# Side-chain replacements in a minibinder against biotin carboxyl carrier protein

The target was the biotin carboxyl carrier protein of bacterial acetyl-CoA carboxylase.

Target sequence: MDEGGLTEIEYETEDARIRLSRQAASAVVAAPAPGVTPAAAPPSSASASETTPEADADEGLFIFTAPMVGTFYRAAGPESDNYVEVGDSVNDESVLCILEAMKVMNEIKAECSGEITAILVKNGDPVEYGQPLFKLRQS

Starting binder: GSGSSRDRKLYYYRQIKKQLLAELEYLLERLENPEEYEGYPGGKITPKEIKKRMKFFLRIMKRMLKENDDPELKKAYKKFKKAV

Computed backbone of the complex, before any changes:
Amino acid sequence: MDEGGLTEIEYETEDARIRLSRQAASAVVAAPAPGVTPAAAPPSSASASETTPEADADEGLFIFTAPMVGTFYRAAGPESDNYVEVGDSVNDESVLCILEAMKVMNEIKAECSGEITAILVKNGDPVEYGQPLFKLRQS
Amino acid sequence: GSGSSRDRKLYYYRQIKKQLLAELEYLLERLENPEEYEGYPGGKITPKEIKKRMKFFLRIMKRMLKENDDPELKKAYKKFKKAV
């Protein structure tokens, strides 16, 4: 098991958000060499960073990043349902979350179609520009 | 291009600085007026939670100060740090 959760984040702060989408076009890093078949079941799968086998289906993964600084909220209010949950399908018009800044509640739309595979921040957490918020499998 | 990359870096620095200063000022006002906070999606917010958010943004501001000699940002950092 060579991949600790977040071993290297390429934080090339310039244009970072675009880089993730671009690689979906040809993710053929699958070794054409021999299919390794040893059971690579990570023994620490109880970890929050690897609670799901999302590493098994990585094609089309896109990291949706924060377009602004602010505070992350999953719902429009404390009595409201979250906009999205892991496993939900979204489209261009789907609201993923709210980023509150300077008294303004900014609804953040997906602007793409796909399925939410992970939510990387907690409700009420502050976020910075370019911070990963969601993982999506684009369709 | 090298020139356009540097221009974009400066542009983003200024935008991030502007957003951080505005957000921290807003959080400071909420900290000083805890009963006057407006309803927000997560419900009622405590002074402890406000300070936690301010500390997060102050950490970003400190990182920016390590790479940029910016007297305005440094003065703001000291101001907000005293409040947390």
């Amino acid at each position: 098991m060579d991949e600790g959760g977040l071993t290297e984040i390429e934080y090339e702060t310039e244009d970072a958000r675009i880089r993730l989408s671009r690689q979906a076009a040809s993710a053929v890093v699958a070794a054409p060499a021999p299919g390794v078949t040893p059971a690579a079941a990570p023994p620490s799968s109880a970890s929050a960073s690897e609670t799901t086998p999302e590493a098994d289906a990585d094609e089309g993964l896109f990291i949706f990043t924060a377009p602004m600084v602010g505070t992350f909220y999953r719902a429009a209010g404390p009595e409201s349902d979250n906009y999205v949950e892991v496993g939900d399908s979204v489209n261009d018009e789907s609201v993923l979350c709210i980023l509150e800044a300077m008294k303004v509640m900014n609804e953040i739309k997906a602007e793409c179609s796909g399925e939410i595979t992970a939510i990387l921040v907690k409700n009420g957490d502050p976020v910075e520009y370019g911070q990963p918020l969601f993982k999506l499998r684009q369709s | 291009g090298s020139g356009s990359s540097r221009d974009r870096k400066l542009y983003y620095y200024r935008q991030i600085k502007k957003q951080l200063l505005a957000e921290l000022e807003y959080l400071l006002e909420r900290l000083e007026n805890p009963e006057e906070y407006e309803g927000y999606p997560g419900g009622k917010i405590t002074p402890k939670e406000i300070k936690k958010r301010m500390k997060f943004f102050l950490r970003i501001m400190k990182r920016m100060l390590k790479e940029n000699d910016d007297p305005e940002l440094k003065k703001a950092y000291k101001k907000f740090k005293k409040a947390v």

All structures and binding effects here were predicted from computer models, not measured.

## Step 1: R63->M

Judged against the starting design, the R63->M variant's predicted hold on the target was looser. R63, on the binder's second helix, had formed a salt bridge with target E128. Methionine cannot supply that charge, a possible explanation, though the variant could not be placed reliably. It was set aside.

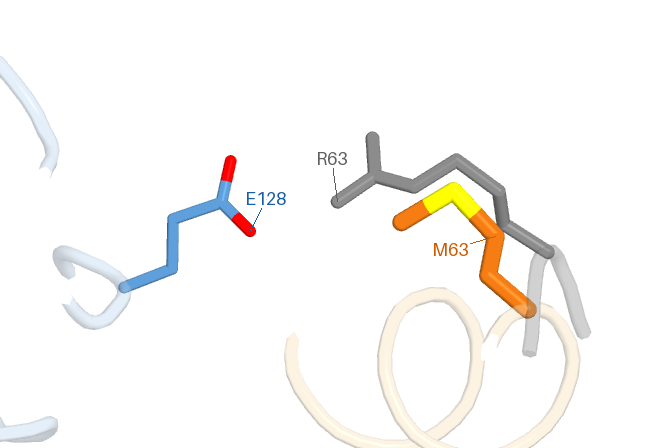
R63->M beside target E128, with the old side chain gray, the new one orange and target residues blue. Dashes in these pictures mark polar contacts in a single prediction; the description keeps to bonds found in a majority of the models.

## Step 2: G42->M

For G42->M, predicted binding was higher. This glycine, in the loop between the binder's first two helices, had only grazed target Y73. With the binder shifted, methionine lay against target Y73, A76, G77 and M105, probably covering a largely nonpolar patch that glycine could not fill. This became the current lead.

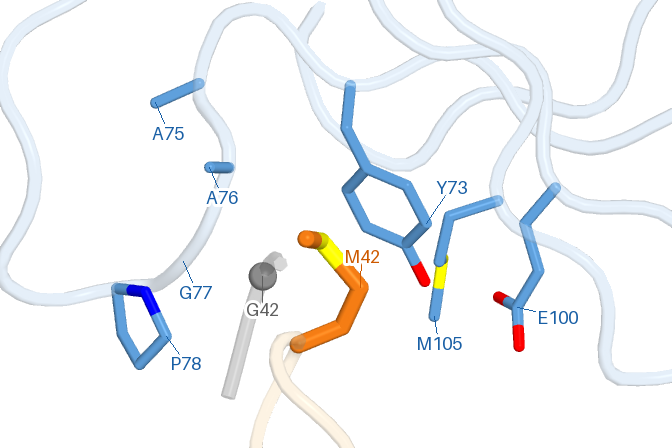
G42->M with target Y73, A76, G77 and M105.

## Step 3: E23->Y and P41->M

Together, E23->Y and P41->M probably impaired binding severely, by the model's estimate. On the first helix, E23 had hydrogen-bonded to the backbone of target M102, while loop residue P41 brushed target G77, P78 and M105. No dependable complex emerged. Tyrosine's bulk or the loss of proline's rigidity could have been responsible, and neither replacement was kept.

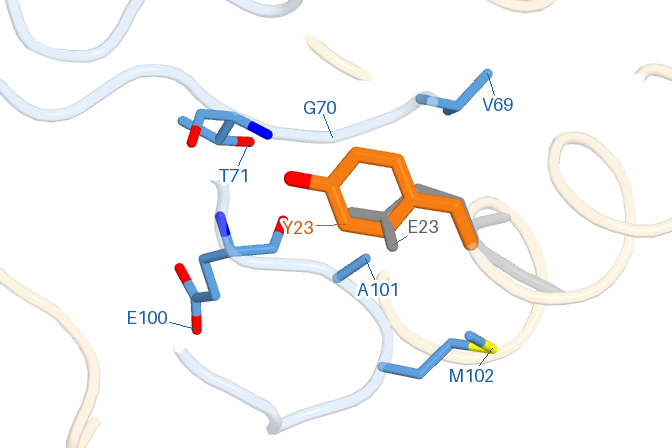
E23->Y near target E100, A101 and M102.

## Step 4: F57->Y and R63->G

The predicted consequence of F57->Y with R63->G was weakened binding. On the second helix, F57 had rested against target V69, G70 and P126. In a shifted pose, tyrosine kept V69 and P126 and hydrogen-bonded to the backbone of target G70 and V127, while binder R53 gained a hydrogen bond to target T71.

Position 63 had no persistent contact before or after, so the contacts did not explain the decline. Burying a hydroxyl or putting glycine in a helix may have been costly. Both were dropped.

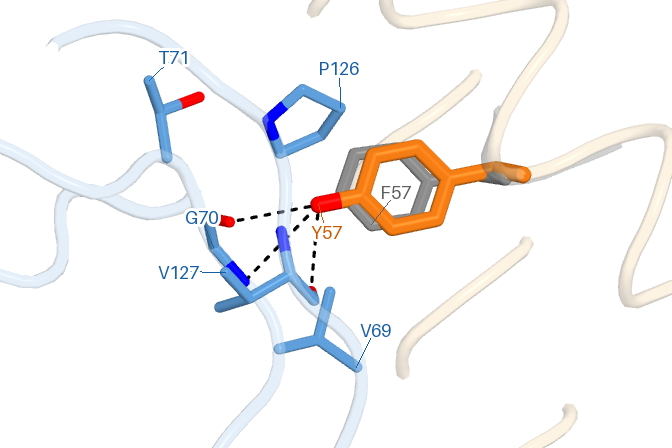
F57->Y among target V69, G70, P126 and V127.

## Step 5: F56->L

Against the current lead, the F56->L variant's modelled hold was far looser. F56, on the second helix, had lain across target P126, V127 and E128. Leucine left no trustworthy placement, suggesting that this stretch needed a broad, flat ring beyond simple hydrophobicity. F56 stayed.

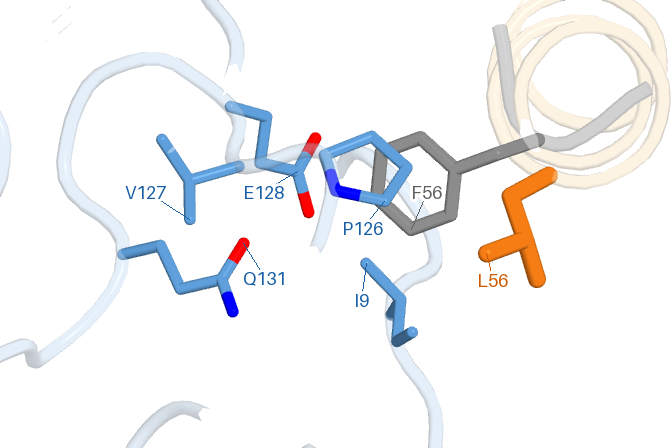
F56->L beside target P126, V127 and E128.

## Step 6: K52->R and D69->P

For K52->R with D69->P, computed binding was higher. K52, on the second helix, had made no lasting contact. In an adjusted pose, arginine formed a salt bridge with target D125 and a hydrogen bond to the backbone of target G124, as its long reach and multiple donors allow. Binder loop position 69 stayed clear of the target, but an indirect contribution from proline could not be excluded. Both entered the current lead.

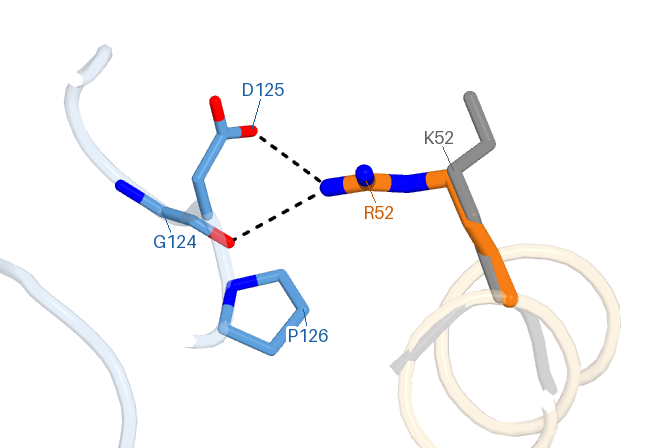
K52->R with target G124, D125 and P126.

## Step 7: E23->N

E23->N probably impaired binding, according to the prediction. Glutamate had sat against target V69 and A101 and hydrogen-bonded to the backbone of target M102. The shorter asparagine only skimmed these residues and lost the bond, apparently lacking the reach in this setting. E23 was retained.

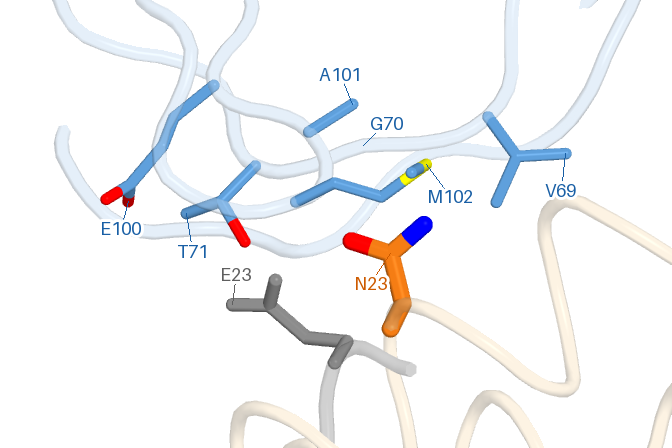
E23->N near target V69, A101 and M102.

## Step 8: I16->V, E23->D and R53->I

The computed consequence of I16->V, E23->D and R53->I was greatly weakened binding. Binder I16, on the first helix, had lightly touched target Y129, and E23 had reached the backbone of target M102. R53, on the second helix, had leaned on target T71 and P126 and hydrogen-bonded to Y73.

All three side chains became shorter, and isoleucine could not offer R53's hydrogen bond. With the resulting complex uncertain, blame could not be divided, and all were discarded.

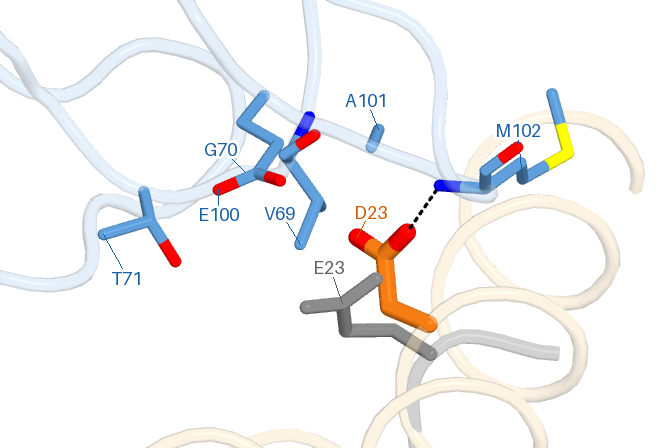
E23->D near target V69, A101 and M102.

## Step 9: S5->Y, I16->D and E49->Y

Compared with the current lead, the variant carrying S5->Y, I16->D and E49->Y had a much looser predicted hold. Binder S5, early in the first helix, had no regular partner. I16 had just reached target Y129, and E49, on the second helix, had grazed target G124. A charge beside the Y129 ring may have been unfavorable, but no reliable arrangement was found to support this. None was carried forward.

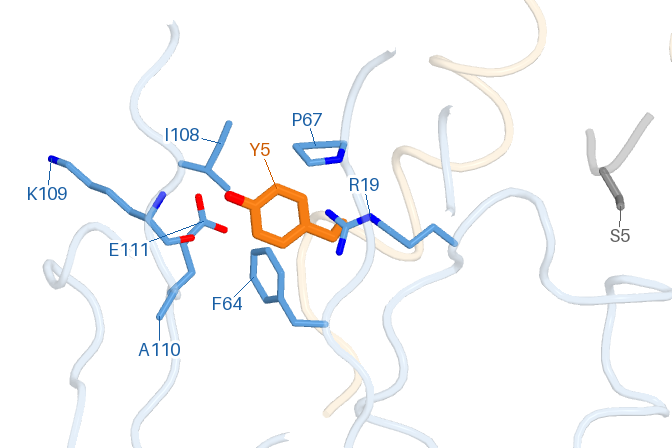
S5->Y overlaid on the earlier pose, with target R19, F64 and P67 among the residues drawn.

## Step 10: F56->V

For F56->V, predicted binding was far lower, and the binder's position was unresolved. Valine is smaller still than leucine and presumably could not cover target P126, V127 and E128 as the ring had. Phenylalanine again stayed.

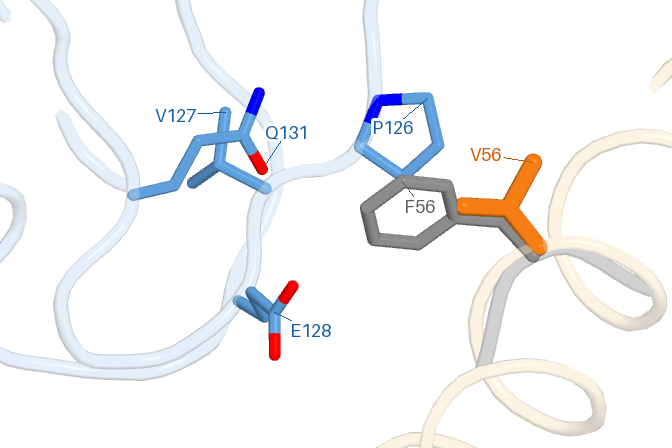
F56->V beside target P126, V127 and E128.

## Step 11: R8->Y

R8->Y probably made little difference to modelled binding. This first-helix arginine had paired with target D15 in the starting design, but had no stable partner in the current lead, and tyrosine found none either. The pose moved, bringing binder E23 near the like-charged target E100 without an evident net cost. The replacement was not adopted.

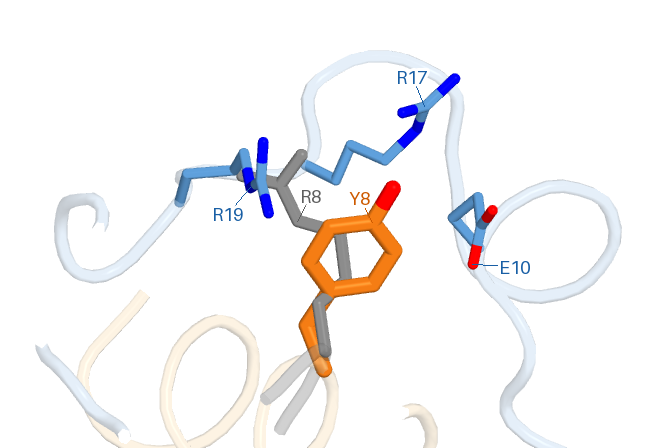
R8->Y with target E10, R17 and R19.

## Step 12: A22->G

The predicted consequence of A22->G was strengthened binding. On the first helix, alanine had pressed against target M102, whereas glycine scarcely met it. Reduced contact does not itself explain a gain, although removing the methyl group may have eased crowding. G22 joined the current lead.

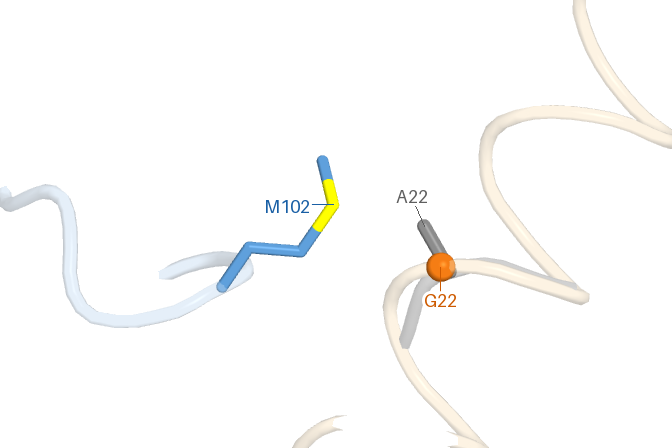
A22->G beside target M102.

## Step 13: E23->D

Judged against the current lead, the E23->D variant's computed hold was looser. Aspartate kept the hydrogen bond to the backbone of target M102 and added contact with A101, but the binder shifted. Its I16 and Q19 gained packing against target V69 and M68, respectively, while its Y26 lost packing with target M102 and its Y40 with K103. The shorter side chain may have forced a poorer overall fit, and it was not kept.

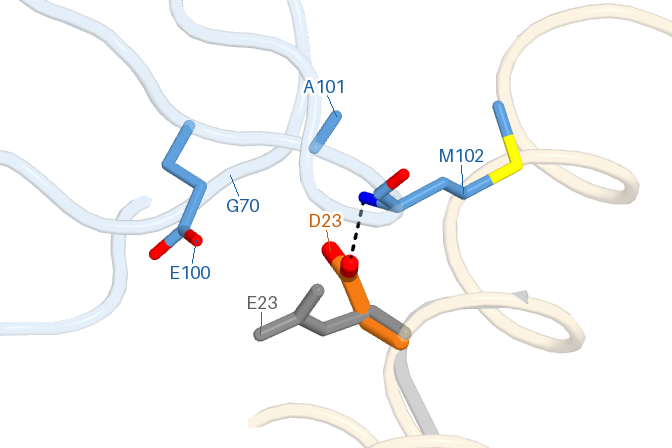
E23->D with target E100, A101 and M102.

## Step 14: R53->E and F57->Y

For R53->E with F57->Y, expected binding was much lower. Binder R53 had contacted target T71, Y73 and P126, and F57 had covered target V69, G70 and P126. Glutamate reversed the charge near an acidic stretch, and tyrosine added polarity to a nonpolar contact. Either could have mattered, as the model settled on no convincing complex. Both were dropped.

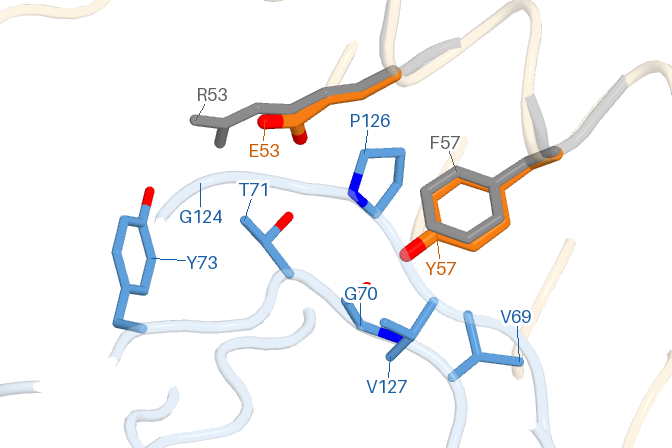
R53->E and F57->Y near target V69, T71, Y73 and P126.

## Step 15: Q19->M, R52->M and F56->Q

Q19->M, R52->M and F56->Q together probably impaired binding greatly in the model. On the first helix, Q19 had hydrogen-bonded to the backbone of target V69. R52 had paired with target D125, and F56 had spanned target P126 to E128. The methionines could not reproduce those polar links, and glutamine lacked the ring, plausible reasons why placement became unreliable. The current lead stood.

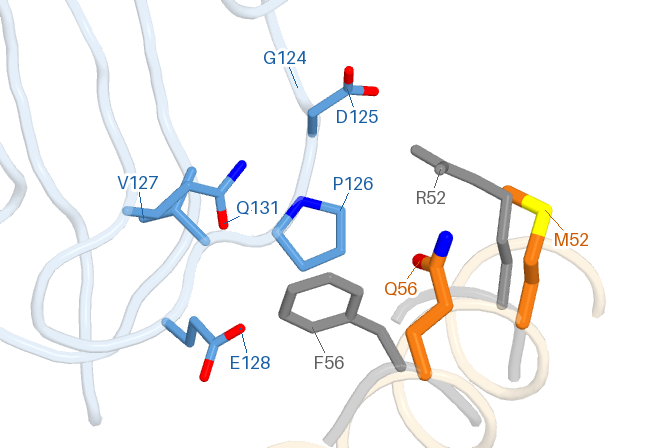
R52->M and F56->Q along target G124 to E128.

## Step 16: Y12->M, E23->N and Y40->A

The predicted consequence of Y12->M, E23->N and Y40->A was strengthened binding. On the first helix, methionine settled against target Y129, which Y12 had only brushed. N23 lay against target A101 but lost the backbone bond to M102. In the loop, alanine gave up Y40's packing with target E100, K103 and M105 and its hydrogen bonds to the first two.

The binder shifted: its E29 formed a salt bridge with target K103, its P41 met target M105 and its R53 packed against target G124, while its Y26 left target M102. E23->N alone had lowered predicted binding in an earlier lead, so its effect may have depended on context. No single replacement could be credited, and all three were kept.

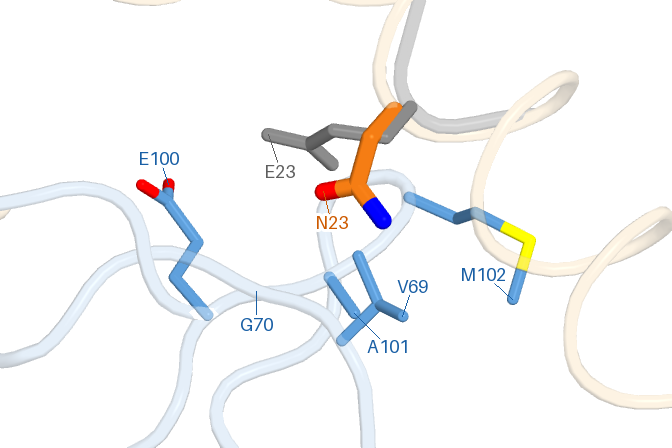
E23->N with target E100, A101 and M102.

## The resulting design

The best design carried Y12->M, A22->G, E23->N, Y40->A, G42->M, K52->R and D69->P. Its interface was confidently modelled, and its predicted binding was far better than at the start.

Final binder: GSGSSRDRKLYMYRQIKKQLLGNLEYLLERLENPEEYEGAPMGKITPKEIKRRMKFFLRIMKRMLKENPDPELKKAYKKFKKAV

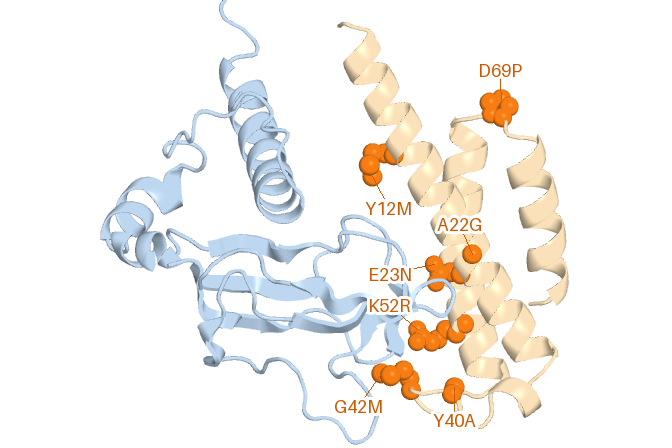
The final complex, with the target pale blue, the binder pale orange and side chains that differ from the start as orange spheres.

## What this target wants

The predictions favored nonpolar cover in two places: binder F56 and F57 around target P126, and M42 on the patch including target Y73 and M105. Binder arginines 52 and 63 matched target D125 and E128, while R53 hydrogen-bonded to target Y73 and G124. Along the first helix, M12 and I16 met target Y129, Q19 bonded to the backbone of target V69, and Y26 and E29 engaged target E100 and K103, respectively. Several of these preferences rested only on contacts or combined replacements.

Near target M102, the models preferred glycine to alanine at binder position 22. They argued against smaller aliphatic residues at 56, methionine at 63, and shortening E23 on its own.